# Substitutions in a nanobody against ribosomal protein uL22

The starting design was a 117-residue nanobody (VHH) for which the model found no confident way of sitting on its target, the bacterial large ribosomal subunit protein uL22. All structures and outcomes described here were computed, and none was measured.

Target sequence: MEAICRARYLKISQKKMIRFINVVRGRRLDLVLEYLDTLPHKGAKYLAKALRSAYANLVNNKGSKAKMSEVFVKDIAVNQAFSLKRVMPRARGSADIIRRRFCSLYVVVSDELNSVKG

Starting nanobody: QVQLVESGGGLVQSGDSLRLSCTASGRTLSNFLVGWYRQAPGKRRELVADINTNGGIAYADSVKGRFTISRDNTKDTVYLQMNSLKPEDTAVYYCNAGDLYYGDNYWGKGTQVTVSS

Modelled complex:
């Protein structure tokens, strides 16, 4: 069995997220979540949340009996999303323009080892 | 840069034991997720065993009870003790190290394990 989670409009750039997903792909879900929970950055929090949602779908919607120790991160994909410009007021009558980048995240978890791709 | 070197592979008979080593150069492995993967001819690469930075361990069902992964941070080495080897364990074994803090991901070149009946 496998299940997905799609998380949209994450406040992190695609470029930064891609580096982290390459480490996680193909690994055991319980170990991945334990490691992500120790990291202080937003990318780890977004990824952990998405993986937990995919696991909940696997158990609740697909009916898997697998523990997290029997589940693998089958795949992760990150897509570019839109960006927003923000005006940040400054003293002395000037303003800065800052750019907020967003991405979307798609994760697949599986209770079958043979379905894992490297 | 980190380079991973696997060693300890070879040709053995069914029922024998081998110990694989994965040693890093350049950086310590203490902050890495480290795993052993294997690829038999014509098959996809599969996870064999994985060890977390906090010492959490996972095994593939096919090797549980026979294989043991361990870490020696003083030598920057991760071991895979393989007992009760079977011909089905014949494969190239690869070490993988991943660091989510920096997003680094490294593979070794692999070591051949061949188990004859």
């Amino acid at each position: 069995m496998e299940a997905i989670c799609r998380a949209r409009y994450l406040k992190i750039s695609q470029k930064k997220m891609i580096r982290f997903i390459n480490v996680v792909r193909g690994r055991r879900l319980d170990l991945v979540l334990e490691y992500l929970d120790t990291l202080p950055h937003k990318g780890a929090k977004y990824l952990a949340k998405a993986l937990r949602s995919a696991y909940a779908n696997l158990v609740n919607n697909k009916g898997s009996k697998a523990k997290m120790s029997e589940v693998f991160v089958k795949d992760i994909a990150v897509n570019q999303a839109f960006s927003l410009k923000r005006v940040m007021p400054r003293a002395r009558g000037s303003a800065d323009i800052i750019r907020r980048r967003f991405c979307s995240l798609y994760v697949v978890v599986s209770d079958e080892l043979n379905s894992v791709k490297g | 840069q980190v380079q991973l070197v696997e060693s300890g592979g070879g040709l053995v008979q069914s029922g024998d034991s081998l110990r694989l080593s994965c040693t890093a150069s350049g950086r310590t492995l203490s902050n890495f997720l480290v795993g052993w993967y294997r690829q038999a001819p014509g098959k996809r690469r599969e996870l064999v065993a994985d060890i977390n930075t906090n010492g959490g361990i996972a095994y593939a069902d096919s090797v549980k009870g026979r294989f043991t992964i361990s870490r020696d941070n003083t030598k920057d080495t991760v071991y895979l003790q393989m007992n009760s080897l079977k011909p089905e364990d014949t494969a190239v074994y690869y070490c993988n190290a991943g660091d989510l803090y920096y997003g680094d991901n490294y593979w070794g070149k692999g070591t051949q394990v061949t188990v004859s009946s």

Residues are numbered sequentially along each chain, without an antibody numbering scheme. In each round, a script made a substitution in the incumbent, the best design up to that point, and the variant was compared with it.

## Round 1: L33V

The L33V variant looked like a worse binder than the incumbent in the prediction. Valine shortened this CDR1 side chain and moved its branch next to the backbone. Neither design had a reliable pose, so contacts could not explain the decline.

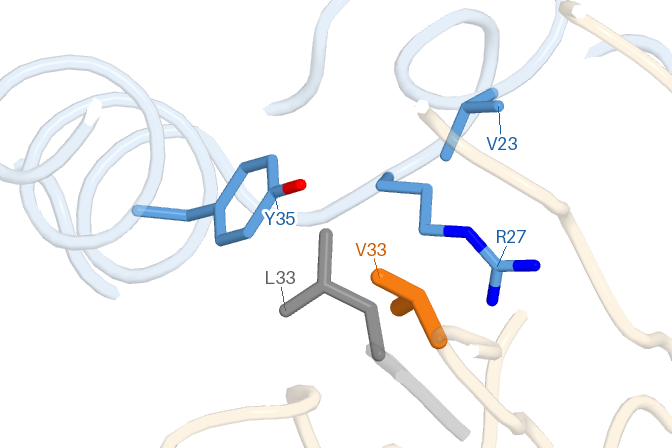
L33V near target Val23, Arg27 and Tyr35, with the old side chain in gray, the new one in orange and target residues in blue. In every panel, a dashed line is a polar contact in that particular model; the text goes by what most predictions agree on, which may be fewer bonds.

## Round 2: L33G

With L33G, predicted binding deteriorated. Glycine removed the side chain altogether, and the pose remained uncertain. Since both smaller residues had fared worse, leucine's size may have mattered, and it was kept.

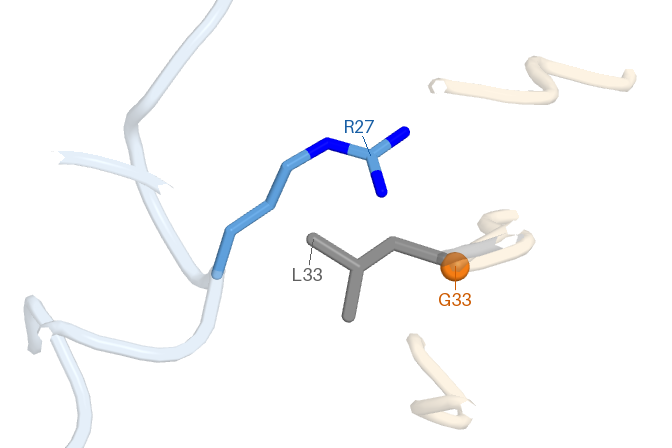
L33G near target Arg27, with the old binder laid onto the new pose.

## Round 3: N105K

Modelled engagement of the target waned with N105K. A neutral amide in CDR3 became a longer, positively charged side chain, but without a dependable pose for either design, the cause was unclear. The starting design remained the incumbent.

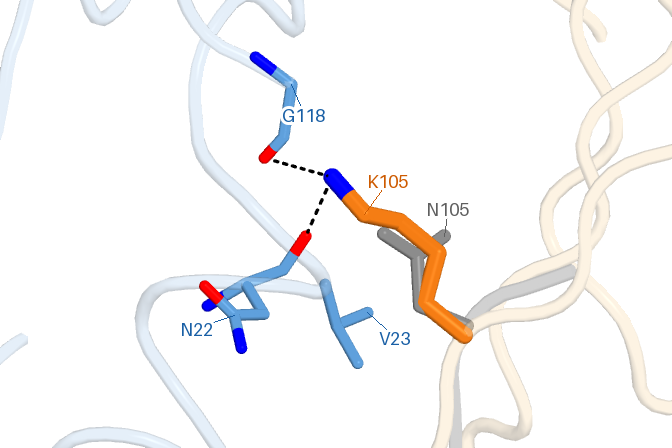
N105K with target Asn22, Val23 and Gly118.

## Round 4: G56R

According to the prediction, the G56R variant bound the target better than the incumbent. A confident pose emerged, in which the new CDR2 arginine formed salt bridges with target Asp30 and Glu34 and lay against the latter.

Those acidic residues sit about one helical turn apart, where a long, positive side chain can reach both. This pairing probably outweighed any repulsion from target Arg28, which was also close. G56R was carried forward.

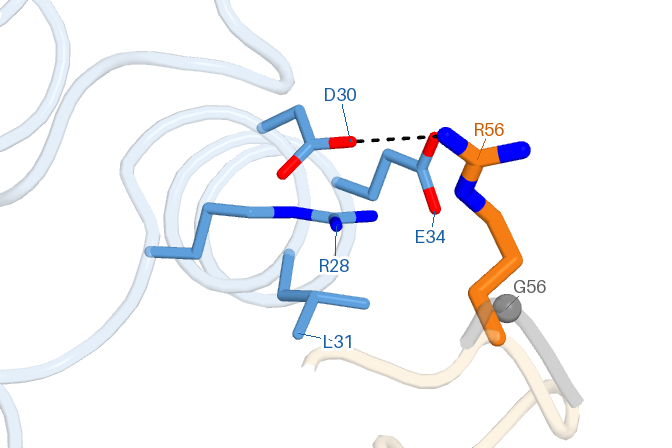
G56R with target Arg28, Asp30, Leu31 and Glu34.

## Round 5: D99N

D99N left the nanobody no more or less sticky toward the target in the model. In CDR3, Asp99 had hydrogen-bonded to target Tyr35, whereas the similarly shaped but neutral asparagine only grazed Tyr35 and Val23. The bond appeared dispensable, though its loss brought no advantage, so Asp99 stayed.

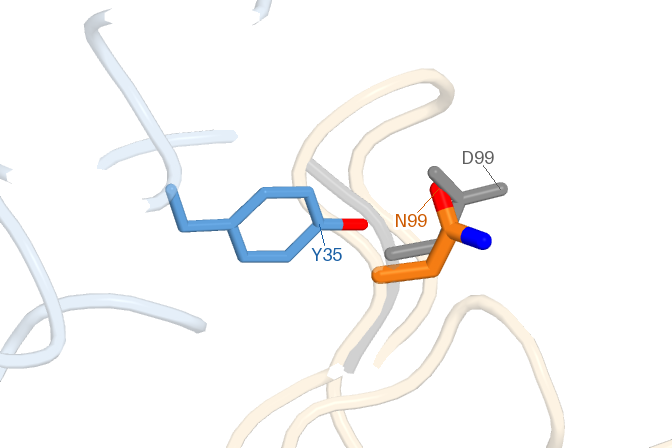
D99N beside target Tyr35.

## Round 6: G103K

For G103K, the model indicated severely impaired binding. Gly103 in CDR3 had lightly brushed target Arg19, Phe20 and Val23, and with lysine the complex no longer had a reliable pose. Added bulk or a positive charge near Arg19 could have been responsible, and this round could not distinguish them.

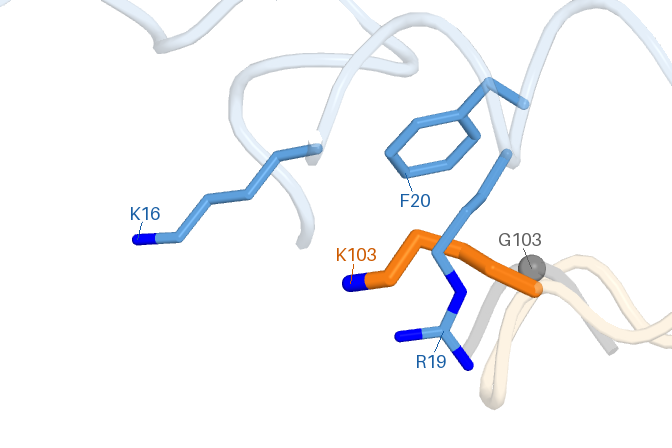
G103K with target Lys16, Arg19 and Phe20.

## Round 7: G35S

The G35S variant looked like a far worse binder in the model. The nanobody's Gly35, at the end of CDR1, had made only marginal contact with target Arg27, yet serine left the pose uncertain. Glycine may have provided room for the arginine or for neighbouring nanobody side chains, and it was retained.

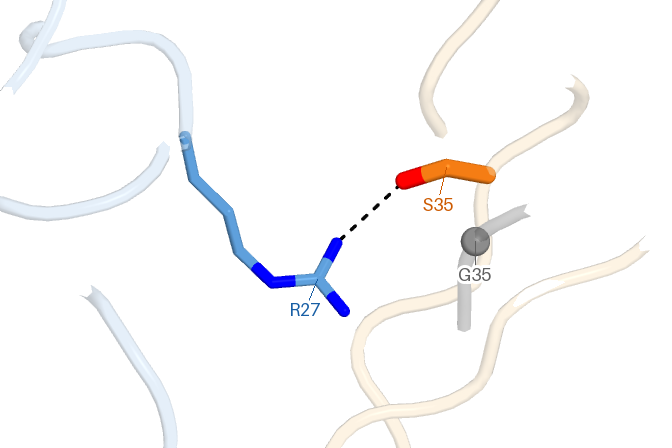
G35S beside target Arg27.

## Round 8: Y101R

Predicted binding improved with Y101R. Tyr101 in CDR3 had rested on target Leu39 and Pro40 and made a backbone hydrogen bond to His41. Arginine only skimmed target Phe20, Tyr35, Leu39 and His41, and the nanobody's Leu100 also lost its packing against Phe20.

These sparser contacts did not explain the gain. The variant, carrying G56R+Y101R, became the incumbent.

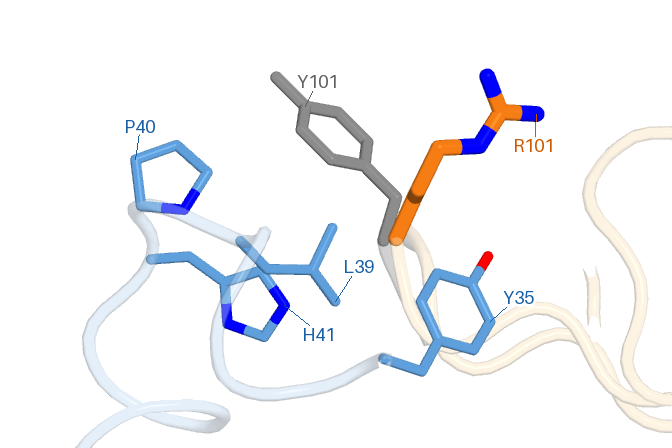
Y101R with target Tyr35, Leu39, Pro40 and His41.

## Round 9: G103A

Computed engagement of the target fell sharply with G103A. In place of glycine's faint contacts with target Arg19, Phe20 and Val23, there was again no trustworthy pose. Alanine adds just a methyl group, so charge was unlikely to be the whole problem at this position. Tight space, or a backbone shape that favors glycine, would fit both alanine and lysine.

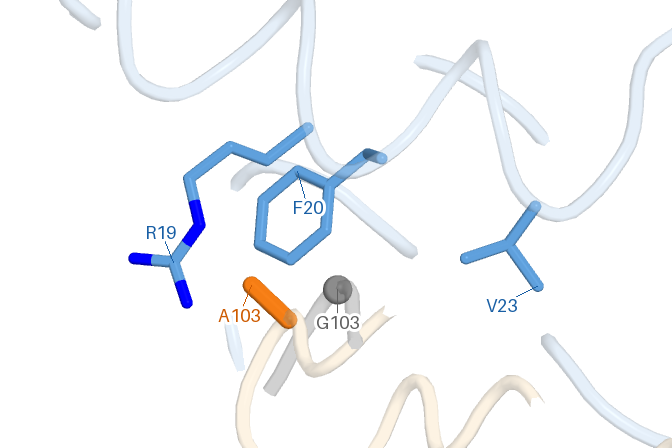
G103A with target Arg19, Phe20 and Val23.

## Round 10: I57T

The I57T variant was predicted to bind worse than the incumbent. Ile57 in CDR2 had made a backbone hydrogen bond to target Arg28, while threonine merely brushed target Leu31. The nanobody's framework Leu47 also came away from target Phe72, and its Arg56 moved away from Arg28.

A side-chain change that removes a backbone bond suggests a shift in the loop or the pose. Isoleucine may have helped hold that geometry, and it stayed.

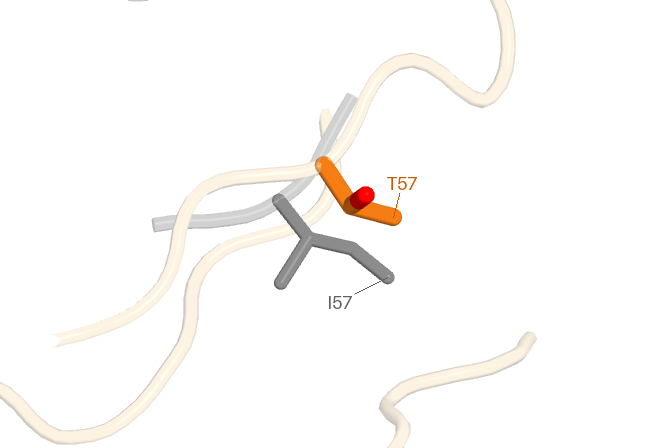
I57T, with no target residue close enough to be drawn.

## Round 11: G103F

G103F made the nanobody far less sticky toward the target in the prediction. An aromatic ring might in principle have built on glycine's slight contact with target Phe20 and Val23, but the model could no longer place the nanobody with confidence. This again suggested that the position had little tolerance for a side chain.

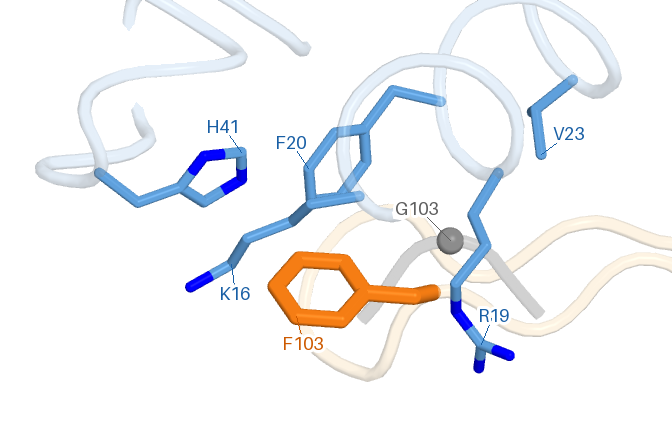
G103F near target Lys16, Arg19, Phe20, Val23 and His41, with the variant laid onto the earlier design's pose.

## Round 12: T53P

The model returned greatly improved binding for T53P. Both threonine and proline at this CDR2 position packed against target Tyr35, so the differences lay mostly elsewhere. The nanobody's Asn54 gained packing on target Glu34, and its Arg56 settled against Asp30 and away from the like-charged Arg28. Its Leu47 switched from target Phe72 to Arg27, while its Asn105 lost a hydrogen bond to the backbone of target Asn22.

Proline restricts the backbone, and it may have held CDR2 in a shape that suited the acidic helix. The incumbent became G56R+Y101R+T53P.

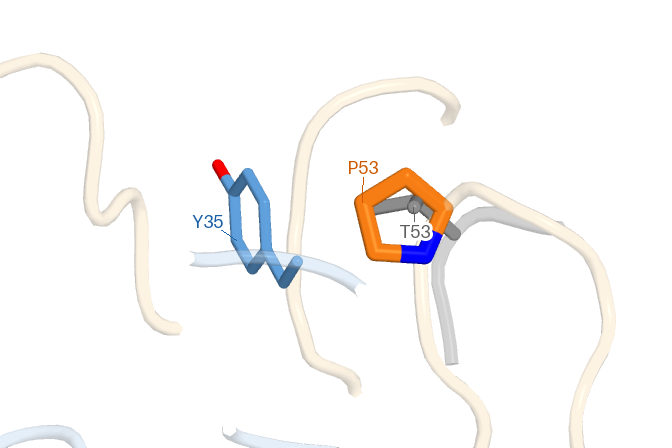
T53P beside target Tyr35.

## Round 13: G103Q

The G103Q variant looked like a much poorer binder in the prediction. This time a pose survived, and glutamine packed on target Arg19 and Phe20, which glycine had only grazed.

The rest of the interface rearranged, however. The nanobody's Asn52 lost its hydrogen bond to the backbone of target Leu31, its Asn54 left Glu34, and its Leu47 moved from Arg27 back to Phe72. A new backbone hydrogen bond from its Leu33 to target Arg27 and packing of its Arg56 on Glu34 did not compensate. Accommodating a side chain at position 103 apparently disturbed the wider fit.

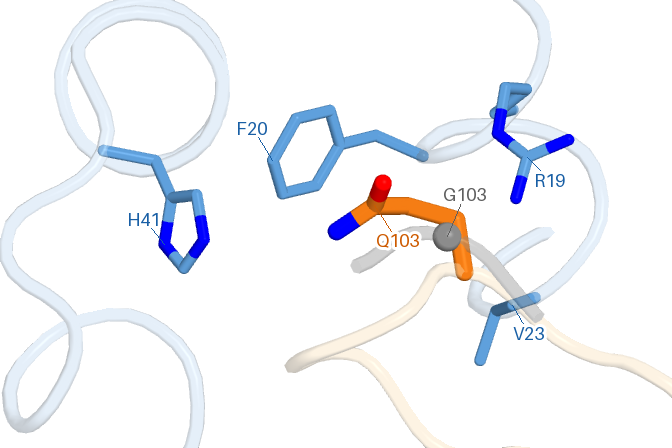
G103Q with target Arg19, Phe20, Val23 and His41.

## Round 14: R56K

Predicted binding held steady with R56K. Lysine preserved the salt bridges to target Asp30 and Glu34 and packed on both, whereas arginine had packed on Asp30 and Leu31. A positive charge on a long side chain seemed to be what counted here. With no gain from the swap, Arg56 remained.

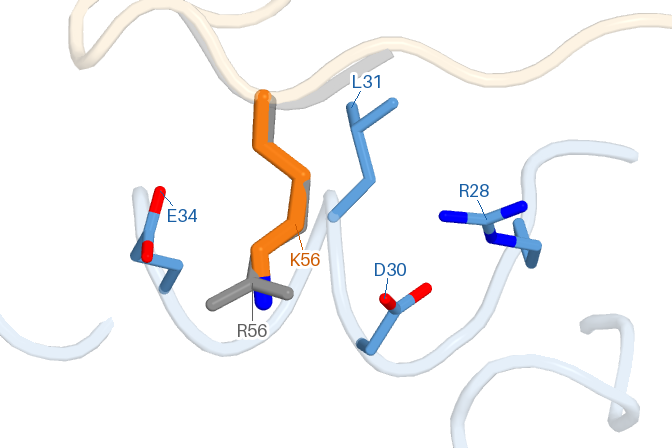
R56K with target Arg28, Asp30, Leu31 and Glu34.

## Round 15: N54R

Modelled engagement of the target persisted essentially unchanged with N54R. Like the asparagine it replaced in CDR2, arginine lay against target Glu34, but it formed no salt bridge. Simply placing a positive charge near an acidic residue was evidently not enough, and Asn54 was kept.

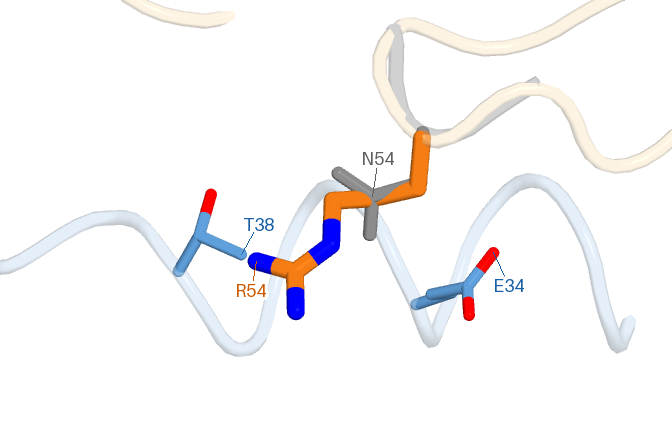
N54R with target Glu34 and Thr38.

## Round 16: D104E

According to the prediction, the D104E variant bound about as well as the incumbent. Asp104 in CDR3 had formed a salt bridge with target Arg19, while the longer glutamate made only glancing contact with Arg19 and Val23. The bridge may have contributed little, as is common for ion pairs exposed to water. The substitution was not adopted.

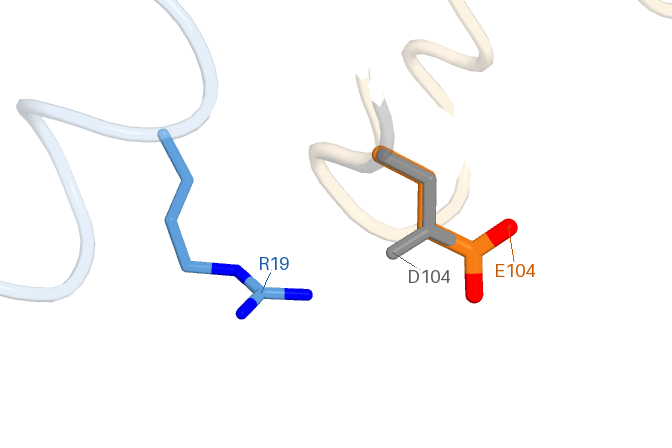
D104E beside target Arg19.

## Round 17: N52F

N52F rendered the nanobody less sticky toward the target in the model. Asn52 in CDR2 had packed on target Leu31 and hydrogen-bonded to both its backbone and Glu34. Phenylalanine packed on target Leu31, Val32 and Tyr35, but its ring could make neither bond.

The nanobody's Tyr37 gained a hydrogen bond to target Arg27, but its Asn31 lost a backbone bond to Tyr35 and its Asn54 lost packing on Glu34. Its Arg56 also stopped packing on Asp30 and came close to Arg28 again. A small polar residue seemed to fit this site better than a large hydrophobic one, and Asn52 stayed.

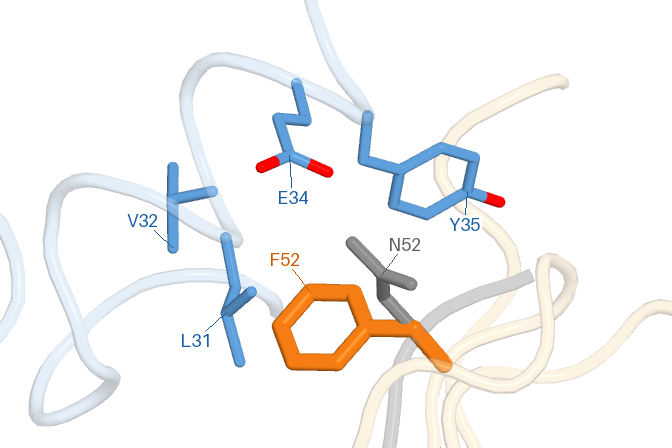
N52F with target Leu31, Val32, Glu34 and Tyr35.

## Round 18: L33V

For L33V, now made in G56R+Y101R+T53P, the model indicated heavily impaired binding. Leu33 had packed against target Arg27 and Tyr35, and with valine no confident pose remained. The shorter side chain probably could not span that surface, a reading consistent with the earlier valine and glycine results.

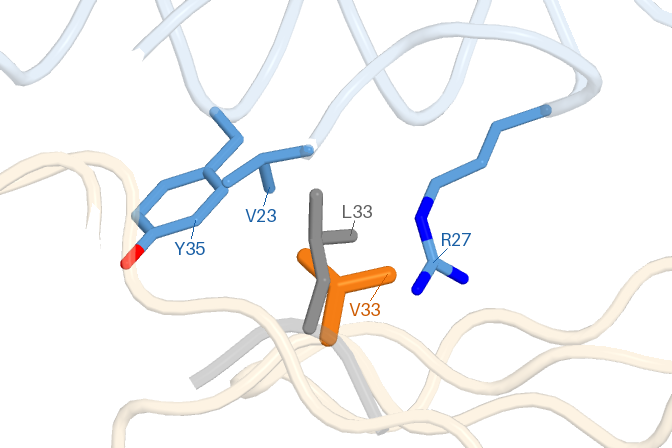
L33V with target Val23, Arg27 and Tyr35.

## Round 19: L100F

The L100F variant looked like a worse binder than the incumbent in the prediction. Leu100 in CDR3 had nestled among target Phe20, Val23, Val24, Tyr35 and Leu36, with backbone hydrogen bonds to Tyr35 and His41. Phenylalanine kept that packing and extended it to target Leu39, His41, Gly43, Ala44 and Leu47, but lost the His41 bond.

Although the nanobody's Arg56 gained packing on target Glu34, its Asn31 and Asp99 lost their hydrogen bonds to Tyr35, and its Asp104 lost the bridge to Arg19. The larger ring may have fitted only by displacing the surrounding loops. Leu100 was retained.

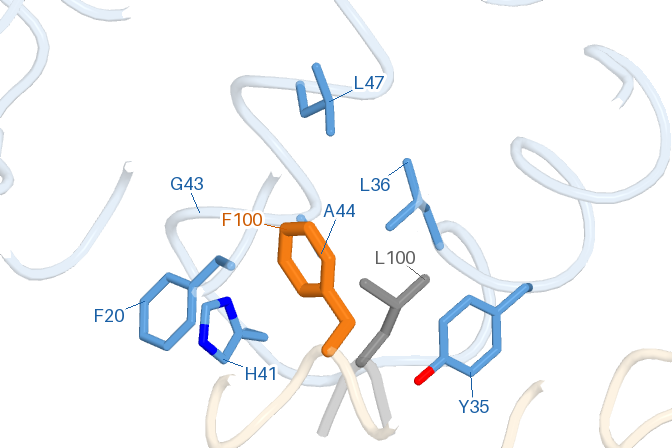
L100F with target Phe20, Tyr35, Leu36, His41, Gly43, Ala44 and Leu47.

## The resulting design

The best design overall was G56R+Y101R+T53P. It had a confident modelled interface and was predicted to bind far better than the starting nanobody.

Final nanobody: QVQLVESGGGLVQSGDSLRLSCTASGRTLSNFLVGWYRQAPGKRRELVADINPNGRIAYADSVKGRFTISRDNTKDTVYLQMNSLKPEDTAVYYCNAGDLRYGDNYWGKGTQVTVSS

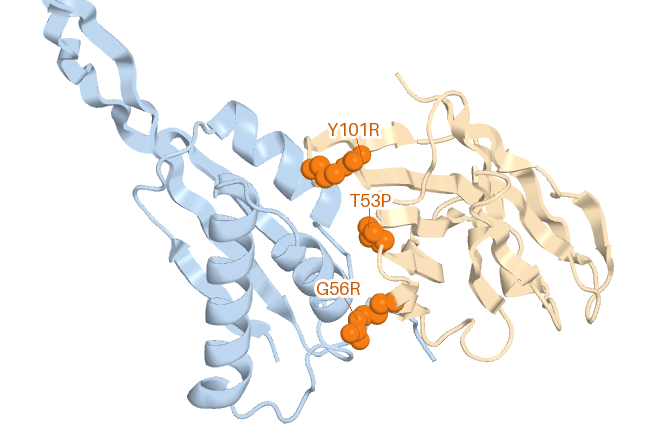
The whole final complex, with the target in pale blue, the nanobody in pale orange and side chains that differ from the start as orange spheres.

## What this target wants from a binder

The predictions favored a CDR2 matched to the target helix bearing Asp30, Leu31 and Glu34. That meant arginine or lysine at nanobody position 56 for the salt bridges, asparagine at 52 for hydrogen bonds, proline at 53 against target Tyr35, and isoleucine over threonine at 57.

For packing, they favored leucine at nanobody position 100, in the hydrophobic patch between target Phe20 and Leu36, and leucine at 33, against target Arg27 and Tyr35. In the final model, Arg27 was also held by the nanobody's Asp50, Asn96 and Leu47, though these were never varied. Arginine was preferred to tyrosine at 101 for reasons the contacts did not reveal, while positions 54, 99 and 104 tolerated the substitutions tried.

The predictions argued against replacing the nanobody's Gly103 or Gly35, shortening its Leu33, putting lysine at 105, or putting phenylalanine at 52 or 100. Extra packing was not favored when it came at the expense of hydrogen bonds around target Leu31, Glu34 and Tyr35.